# Varying a nanobody against biotin carboxyl carrier protein

The target, from the biotin carboxyl carrier protein of bacterial acetyl-CoA carboxylase: MGSHTITSRTPGVFYHRPSPDAEPYVTQGASVSEGDTVGLVEVMKTFHEVKADAAGTVSKILVENEDEVTIGQDLVELET

The starting nanobody, numbered sequentially rather than by an antibody scheme: EVQLVESGGGVVQPGGSLRLSCAASGFSISRYFMYWYRQAAGIERELIASILRGGITEYVDSVKGRFTISRDNSENTMYLQMNSLRAEDTGLYYCTAVLLPANMKYQSDNEEYWGQGTLVTVSS

Predicted starting complex, target first:
Amino acid sequence: MGSHTITSRTPGVFYHRPSPDAEPYVTQGASVSEGDTVGLVEVMKTFHEVKADAAGTVSKILVENEDEVTIGQDLVELET
Amino acid sequence: EVQLVESGGGVVQPGGSLRLSCAASGFSISRYFMYWYRQAAGIERELIASILRGGITEYVDSVKGRFTISRDNSENTMYLQMNSLRAEDTGLYYCTAVLLPANMKYQSDNEEYWGQGTLVTVSS
Repeated sequence: MGSHTITSRTPGVFYHRPSPDAEPYVTQGASVSEGDTVGLVEVMKTFHEVKADAAGTVSKILVENEDEVTIGQDLVELET
Repeated sequence: EVQLVESGGGVVQPGGSLRLSCAASGFSISRYFMYWYRQAAGIERELIASILRGGITEYVDSVKGRFTISRDNSENTMYLQMNSLRAEDTGLYYCTAVLLPANMKYQSDNEEYWGQGTLVTVSS
């Protein structure tokens, strides 16, 4: 019962990290709070932060860095 | 030599249609993210449509529902179908191609290829 999925609000390209040299926003097992950034989606050359809409622990990251994603696609699974 | 060449521009009445082409040579468009920009007189270039390598498309609100971006990898050509044209669509239309890693926020624009543009005039 404690499962929640963070989804993409836009189509685009997903990134795990804020820049190529940076650490990922989250990894499996990380704790997140509502509002924490868990990734980026690039739409029309503009980067948009993907924010957790619930608190929890990252149980699975469902997309690869630089994957093309569609609107509503599951990105990160949380244990809540 | 890497080259993008736009064609298909012209003069049309409001409500009309045009199909722009962006033919590439020197590289395969299948590996690139591609975009259409337009520039009206006195205004900065505006990004209006994108097509990702996997075919996902997106548009600015002002053209959504009227314009359709597409690509044909076998012809190495991208298209912009423009329907229900309005006077505000008048401008010089450019296509671009970029490799995502080279066009990340920390890279210069030197790996973004541009055409010379094709003129679209919508007048009554």

The site spanned several target strands and loops. Target Lys45 lay against binder Tyr35 and Leu47, hydrogen-bonded to Tyr37 and formed a salt bridge with Glu112. The binder's Phe33 and Leu52 covered target Val13, and its CDR2 backbone at Arg53 and Gly54 hydrogen-bonded to target Glu68. CDR3 reached target Tyr15 and Pro20.

All structures and binding effects here were computed estimates, not measurements. Each round mutated the incumbent, the best binder so far, and was judged against it.

Round 1. Y35N in the binder was expected to lower affinity for the target. The tyrosine had rested against target Lys45, and asparagine was probably too short to replace that surface. The variant could not be placed reliably, and the starting design stayed.

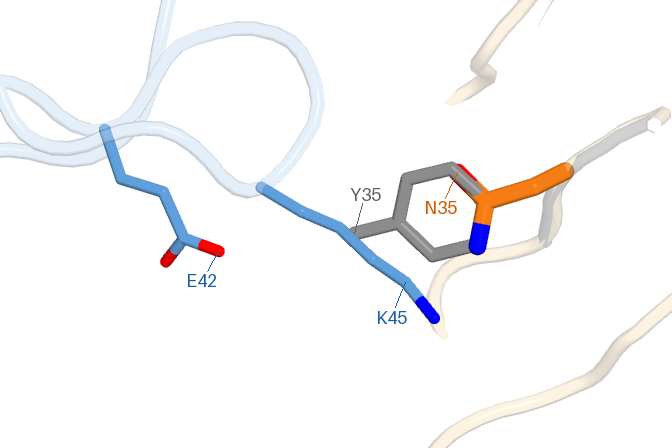
Y35N near target Glu42 and Lys45, with the old side chain gray, the new one orange and target residues blue. In every panel, a dashed line is a polar contact in that particular model; the discussion ignores those that don't recur across predictions.

Round 2. Our model estimated that Y35W, S50W and M104V diminished binding. Binder Tyr35 had contacted target Lys45, and binder Met104 had met target Tyr15 and Pro20. Two tryptophans may have crowded the target's Met44 and Lys45, but no dependable structure emerged to show it.

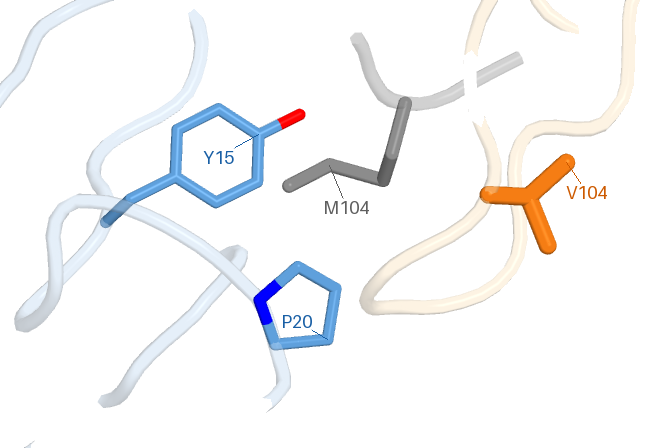
M104V beside target Tyr15 and Pro20, overlaid on the earlier pose.

Round 3. Y35Q with V98Q likely disfavored complex formation. Flexible polar side chains replaced a ring that lay against target Lys45 and a valine that grazed it. This may have removed nonpolar cover from the lysine's stem, although the new pose was uncertain.

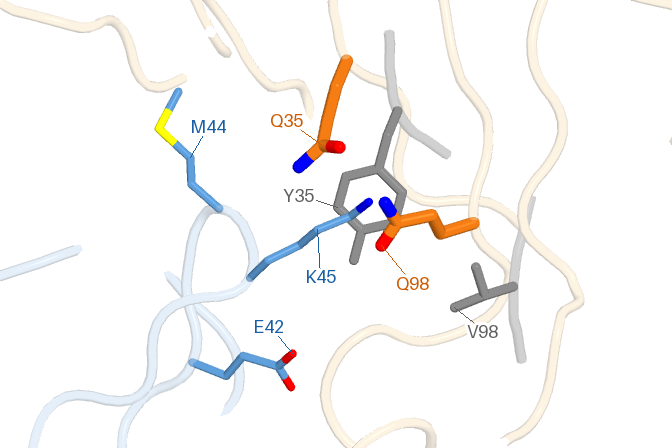
Y35Q and V98Q with target Glu42, Met44 and Lys45.

Round 4. L100G was expected to raise affinity. The leucine had only brushed target Glu66, and glycine made no lasting contact, but neighboring binder Pro101 now settled against that glutamate. Glycine's backbone freedom plausibly let CDR3 sit better. This variant became the incumbent.

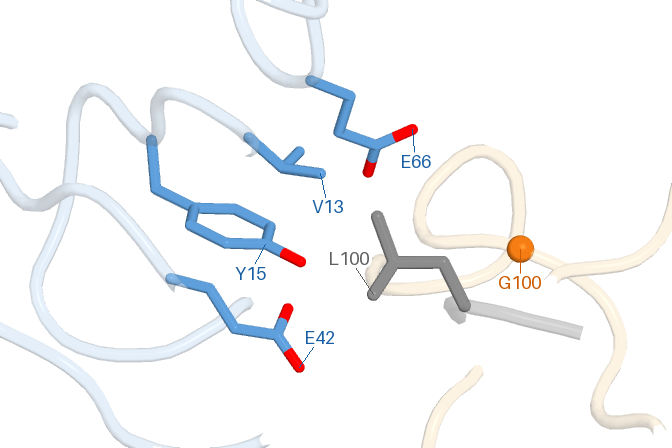
L100G near target Val13, Tyr15, Glu42 and Glu66.

Round 5. Our model estimated that P101L, Y106S and N110R boosted binding. Where asparagine had made no stable contact, binder Arg110 reached target Tyr15 with a hydrogen bond and Glu42 with a salt bridge, as suits a long cationic side chain. Binder Leu101 kept proline's contact with target Glu66 but lost Val13 and Tyr15, while position 106 was disengaged before and after. Binder Arg53 gained a hydrogen bond to the target's Glu66 backbone. All three mutations were carried forward, their shares unresolved.

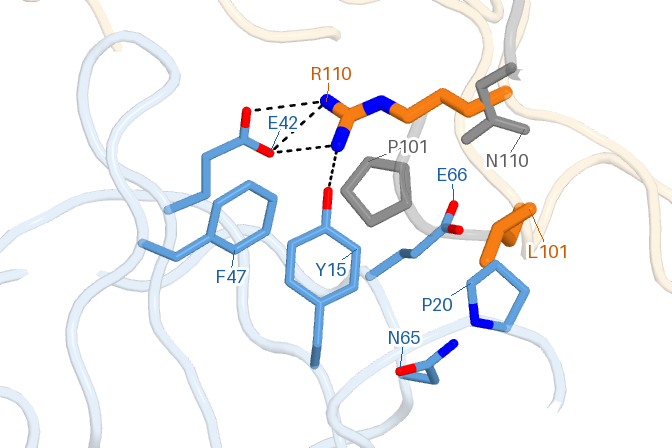
P101L and N110R among target Tyr15, Glu42 and Glu66.

Round 6. Y35V, S50D and Q107L likely disfavored complex formation strongly. Binder Asp50 pressed closer to target Met44, and binder Leu107 grazed target Pro20, but valine at 35 scarcely reached target Lys45. Although binder Val98 now met that lysine, losing the ring or placing a charge beside methionine may have cost more.

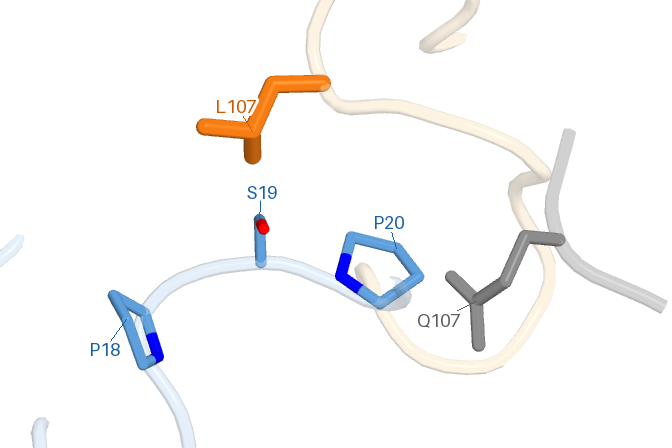
Q107L beside target Pro18, Ser19 and Pro20.

Round 7. F33W, L52N and E112Y were expected to lower affinity sharply. They altered both hydrophobic residues covering target Val13 and removed the charge paired with target Lys45. With no reliable pose, the damage could not be apportioned.

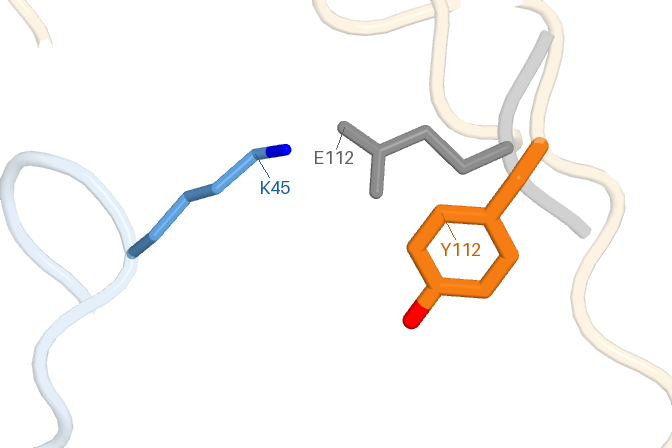
E112Y beside target Lys45, overlaid on the earlier pose.

Round 8. Our model estimated that L52Y and G54D greatly diminished binding. The leucine had fitted against target Gly12, Val13 and Glu68, and the glycine's backbone had bonded to Glu68. Added bulk and an acid near that glutamate were plausible problems, but the arrangement remained unresolved.

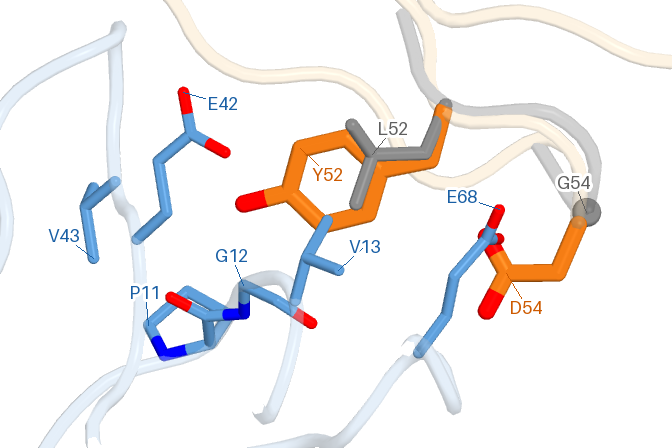
L52Y and G54D overlaid near target Gly12, Val13 and Glu68.

Round 9. Y35F, S50D and R110G likely disfavored complex formation by a wide margin. Phenylalanine still lay against target Lys45, and aspartate gained a hydrogen bond to the target's Met44 backbone. However, glycine gave up arginine's links to target Tyr15 and Glu42, and binder Arg53 lost a salt bridge with target Glu68. Those losses may have dominated.

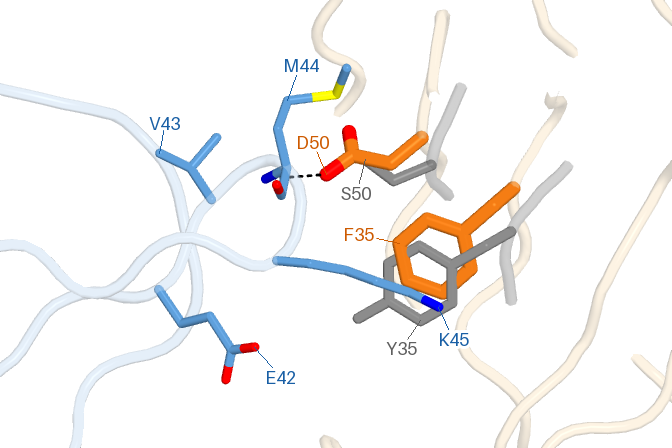
S50D and Y35F near target Met44 and Lys45.

Round 10. Y35K, L52R and V98E were expected to lower affinity severely. Charges replaced uncharged side chains facing target Lys45 and Val13, including one lysine set beside another. Repulsion and the cost of burying charge were possible causes, though no trustworthy pose was found.

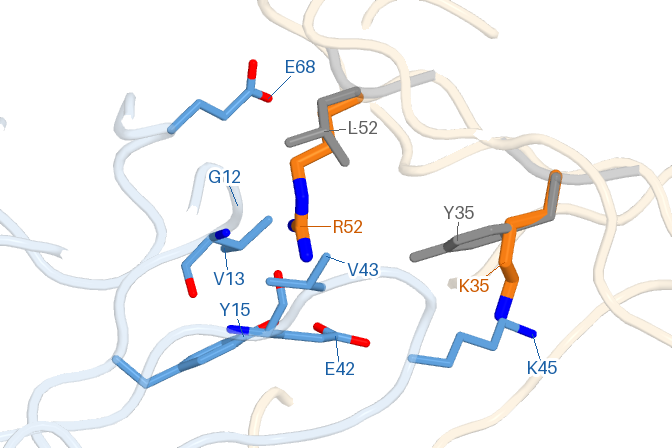
L52R and Y35K overlaid near target Val13, Lys45 and Glu68.

Round 11. Our model estimated that S28A, G100L and L101K greatly diminished binding. Binder Ser28 had made no persistent contact, whereas positions 100 and 101 bordered target Glu66. Undoing the helpful glycine probably contributed, but the variant's placement was too uncertain to tell.

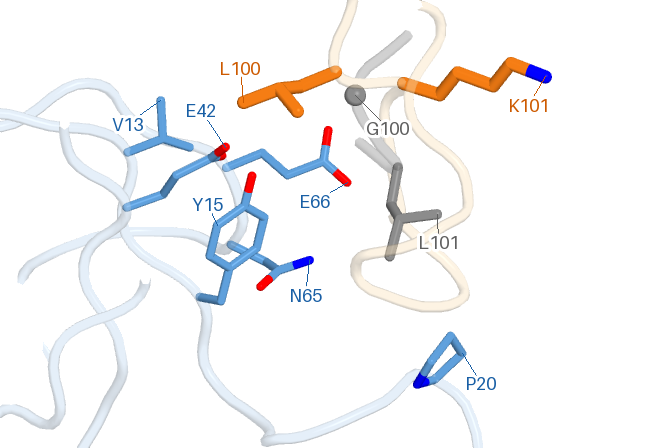
G100L and L101K with target Tyr15, Asn65 and Glu66.

Round 12. Y35N, tried on the current incumbent, likely disfavored complex formation. Asparagine only skimmed target Lys45, and closer contact between binder Ser50 and target Met44 apparently could not make up for the missing ring.

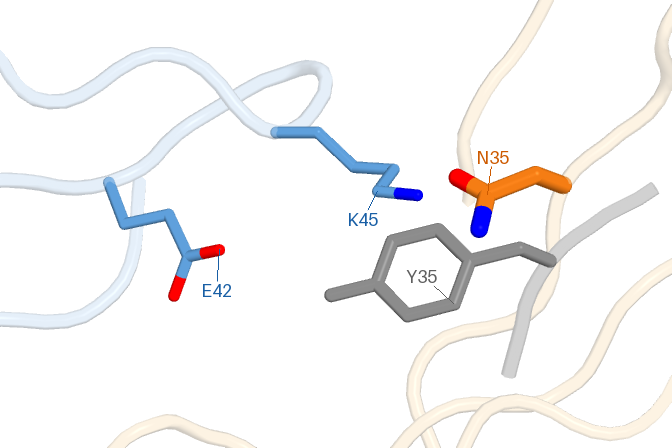
Y35N beside target Glu42 and Lys45.

Round 13. A102P was expected to leave affinity essentially intact. Alanine had brushed target Glu66, while proline lay against target Tyr15 and Phe47. The contacts did not explain why this extra packing brought no gain, and the incumbent stayed.

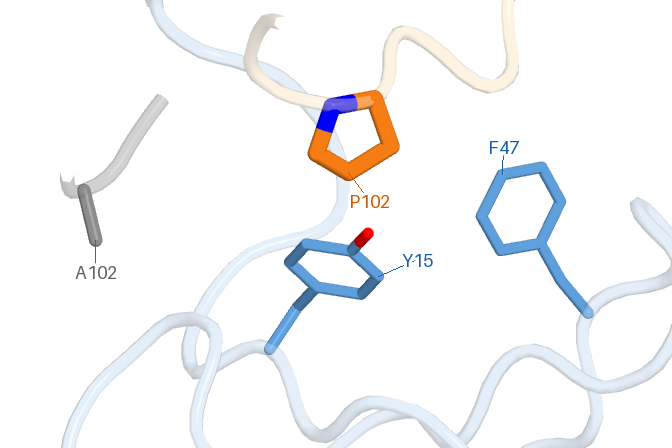
A102P beside target Tyr15 and Phe47.

Round 14. Our model estimated that A102H and M104F boosted binding. Unlike the small alanine, binder His102 nestled against target Tyr15, Arg17, Ser19 and Pro20. It hydrogen-bonded to the target's Arg17 backbone and Asn65, and through its own backbone to Glu66. A ring able both to pack and to hydrogen-bond seemed well suited to these loops. Binder Leu101 also gained a backbone bond to target Tyr15 and contact with Phe47. Binder Phe104, replacing a methionine by then disengaged, merely grazed target Pro20. Neither mutation was tested alone, and both entered the incumbent.

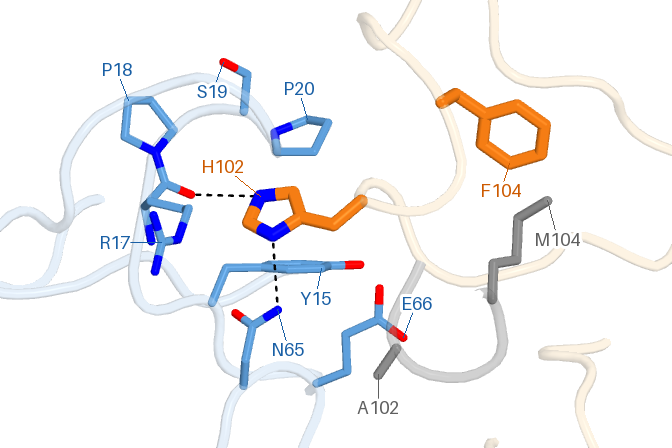
A102H and M104F among target Tyr15, Arg17, Pro20 and Asn65.

Round 15. Y35N in this new background likely disfavored complex formation strongly. Contact with target Lys45 again dwindled, suggesting that the remodelled CDR3 could not substitute for the tyrosine.

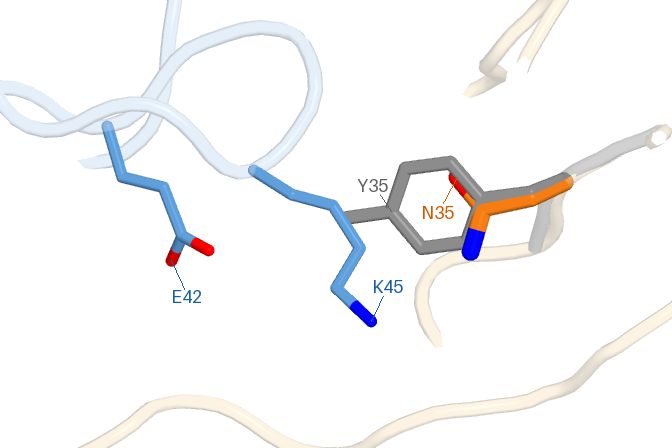
Y35N with target Glu42 and Lys45.

Round 16. T96I, N103D and Q107M were expected to lower affinity sharply. The first two erased light contacts with target Lys45 and Glu66, while methionine kept target Phe47 and added Tyr15. Binder Leu101 switched its backbone bond from target Tyr15 to Glu66, and CDR2 lost packing against target Glu68 and Val69, suggesting a disturbance across the interface.

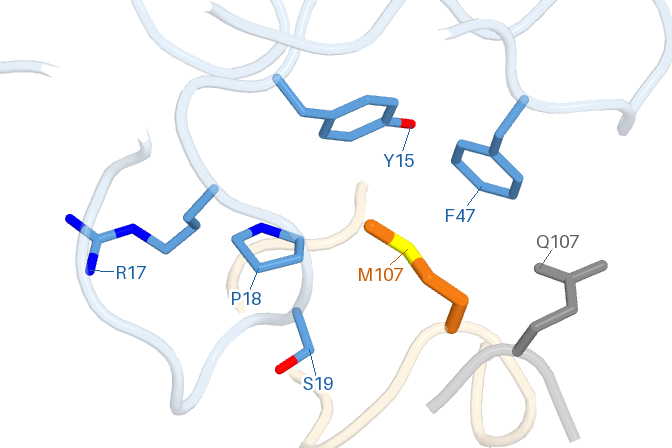
Q107M near target Tyr15, Arg17 and Phe47.

Round 17. Our model estimated that Y35E and L101F diminished binding. Glutamate formed a salt bridge with target Lys45, and phenylalanine kept leucine's contacts while adding target Ser19 and Pro20. These gains did not explain the decline, though an ion pair may have been a poor exchange for tyrosine's packing.

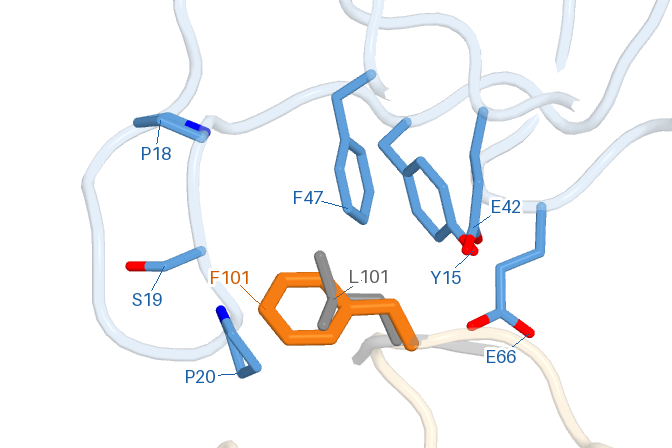
L101F among target Tyr15, Ser19, Pro20 and Phe47.

Round 18. F33S, S50R and L52I likely disfavored complex formation heavily. They removed a ring from target Val13, reshaped the leucine covering it and put a long cation near target Met44. Poorer hydrophobic fit was a possible cause, but no pose was secure.

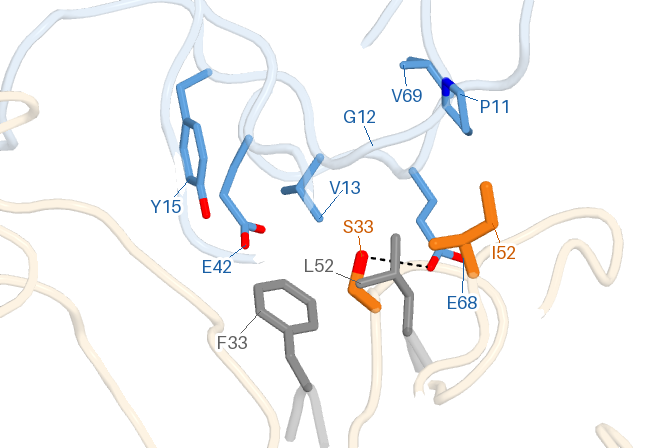
L52I and F33S near target Gly12, Val13 and Glu68.

Round 19. R110A was expected to lower affinity greatly. The salt bridge to target Glu42 vanished, and binder Arg53, Leu101 and His102 each lost an interaction, with target Glu68, Tyr15 and Asn65 respectively. This single mutation suggested that the arginine both paired a charge and steadied the wider interface.

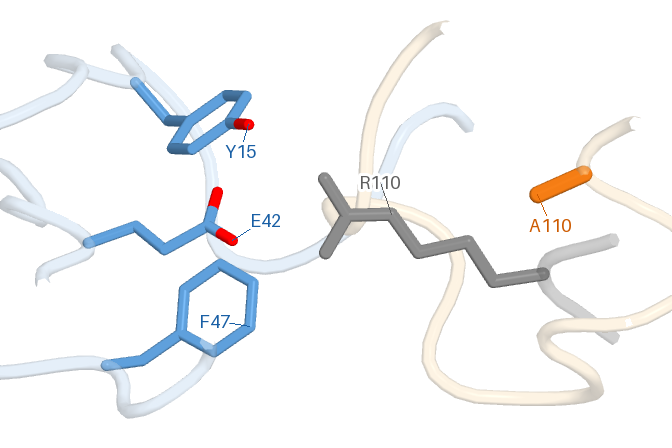
R110A beside target Tyr15, Glu42 and Phe47.

The best design was the incumbent from round 14, carrying L100G, P101L, A102H, M104F, Y106S and N110R. It was predicted to bind far better than the start.

Its sequence: EVQLVESGGGVVQPGGSLRLSCAASGFSISRYFMYWYRQAAGIERELIASILRGGITEYVDSVKGRFTISRDNSENTMYLQMNSLRAEDTGLYYCTAVLGLHNFKSQSDREEYWGQGTLVTVSS

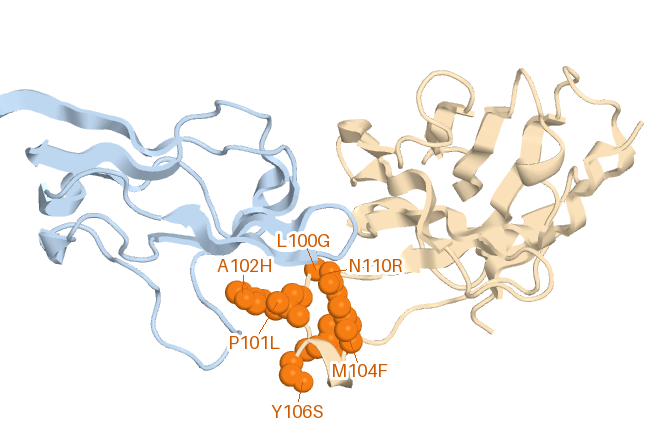
The final complex, target pale blue and binder pale orange, with side chains that differ from the start as orange spheres.

The predictions favored a binder that surrounded target Lys45 with Tyr35, Tyr37, Leu47 and the acidic Glu112, and that offered Arg110 to target Glu42. Single mutations most directly supported tyrosine at 35, arginine at 110 and flexible glycine at 100. Evidence from grouped mutations favored hydrophobic binder Phe33 and Leu52 over target Val13, an undisturbed CDR2 backbone at target Glu68, and binder Leu101 and His102, a nonpolar chain and a polar ring, around target Tyr15.

The predictions disfavored shortening binder Tyr35 or Arg110, as well as combinations that put bulk or charge at binder positions 50, 52 and 54. Extra contacts elsewhere did not rescue variants that weakened these anchors.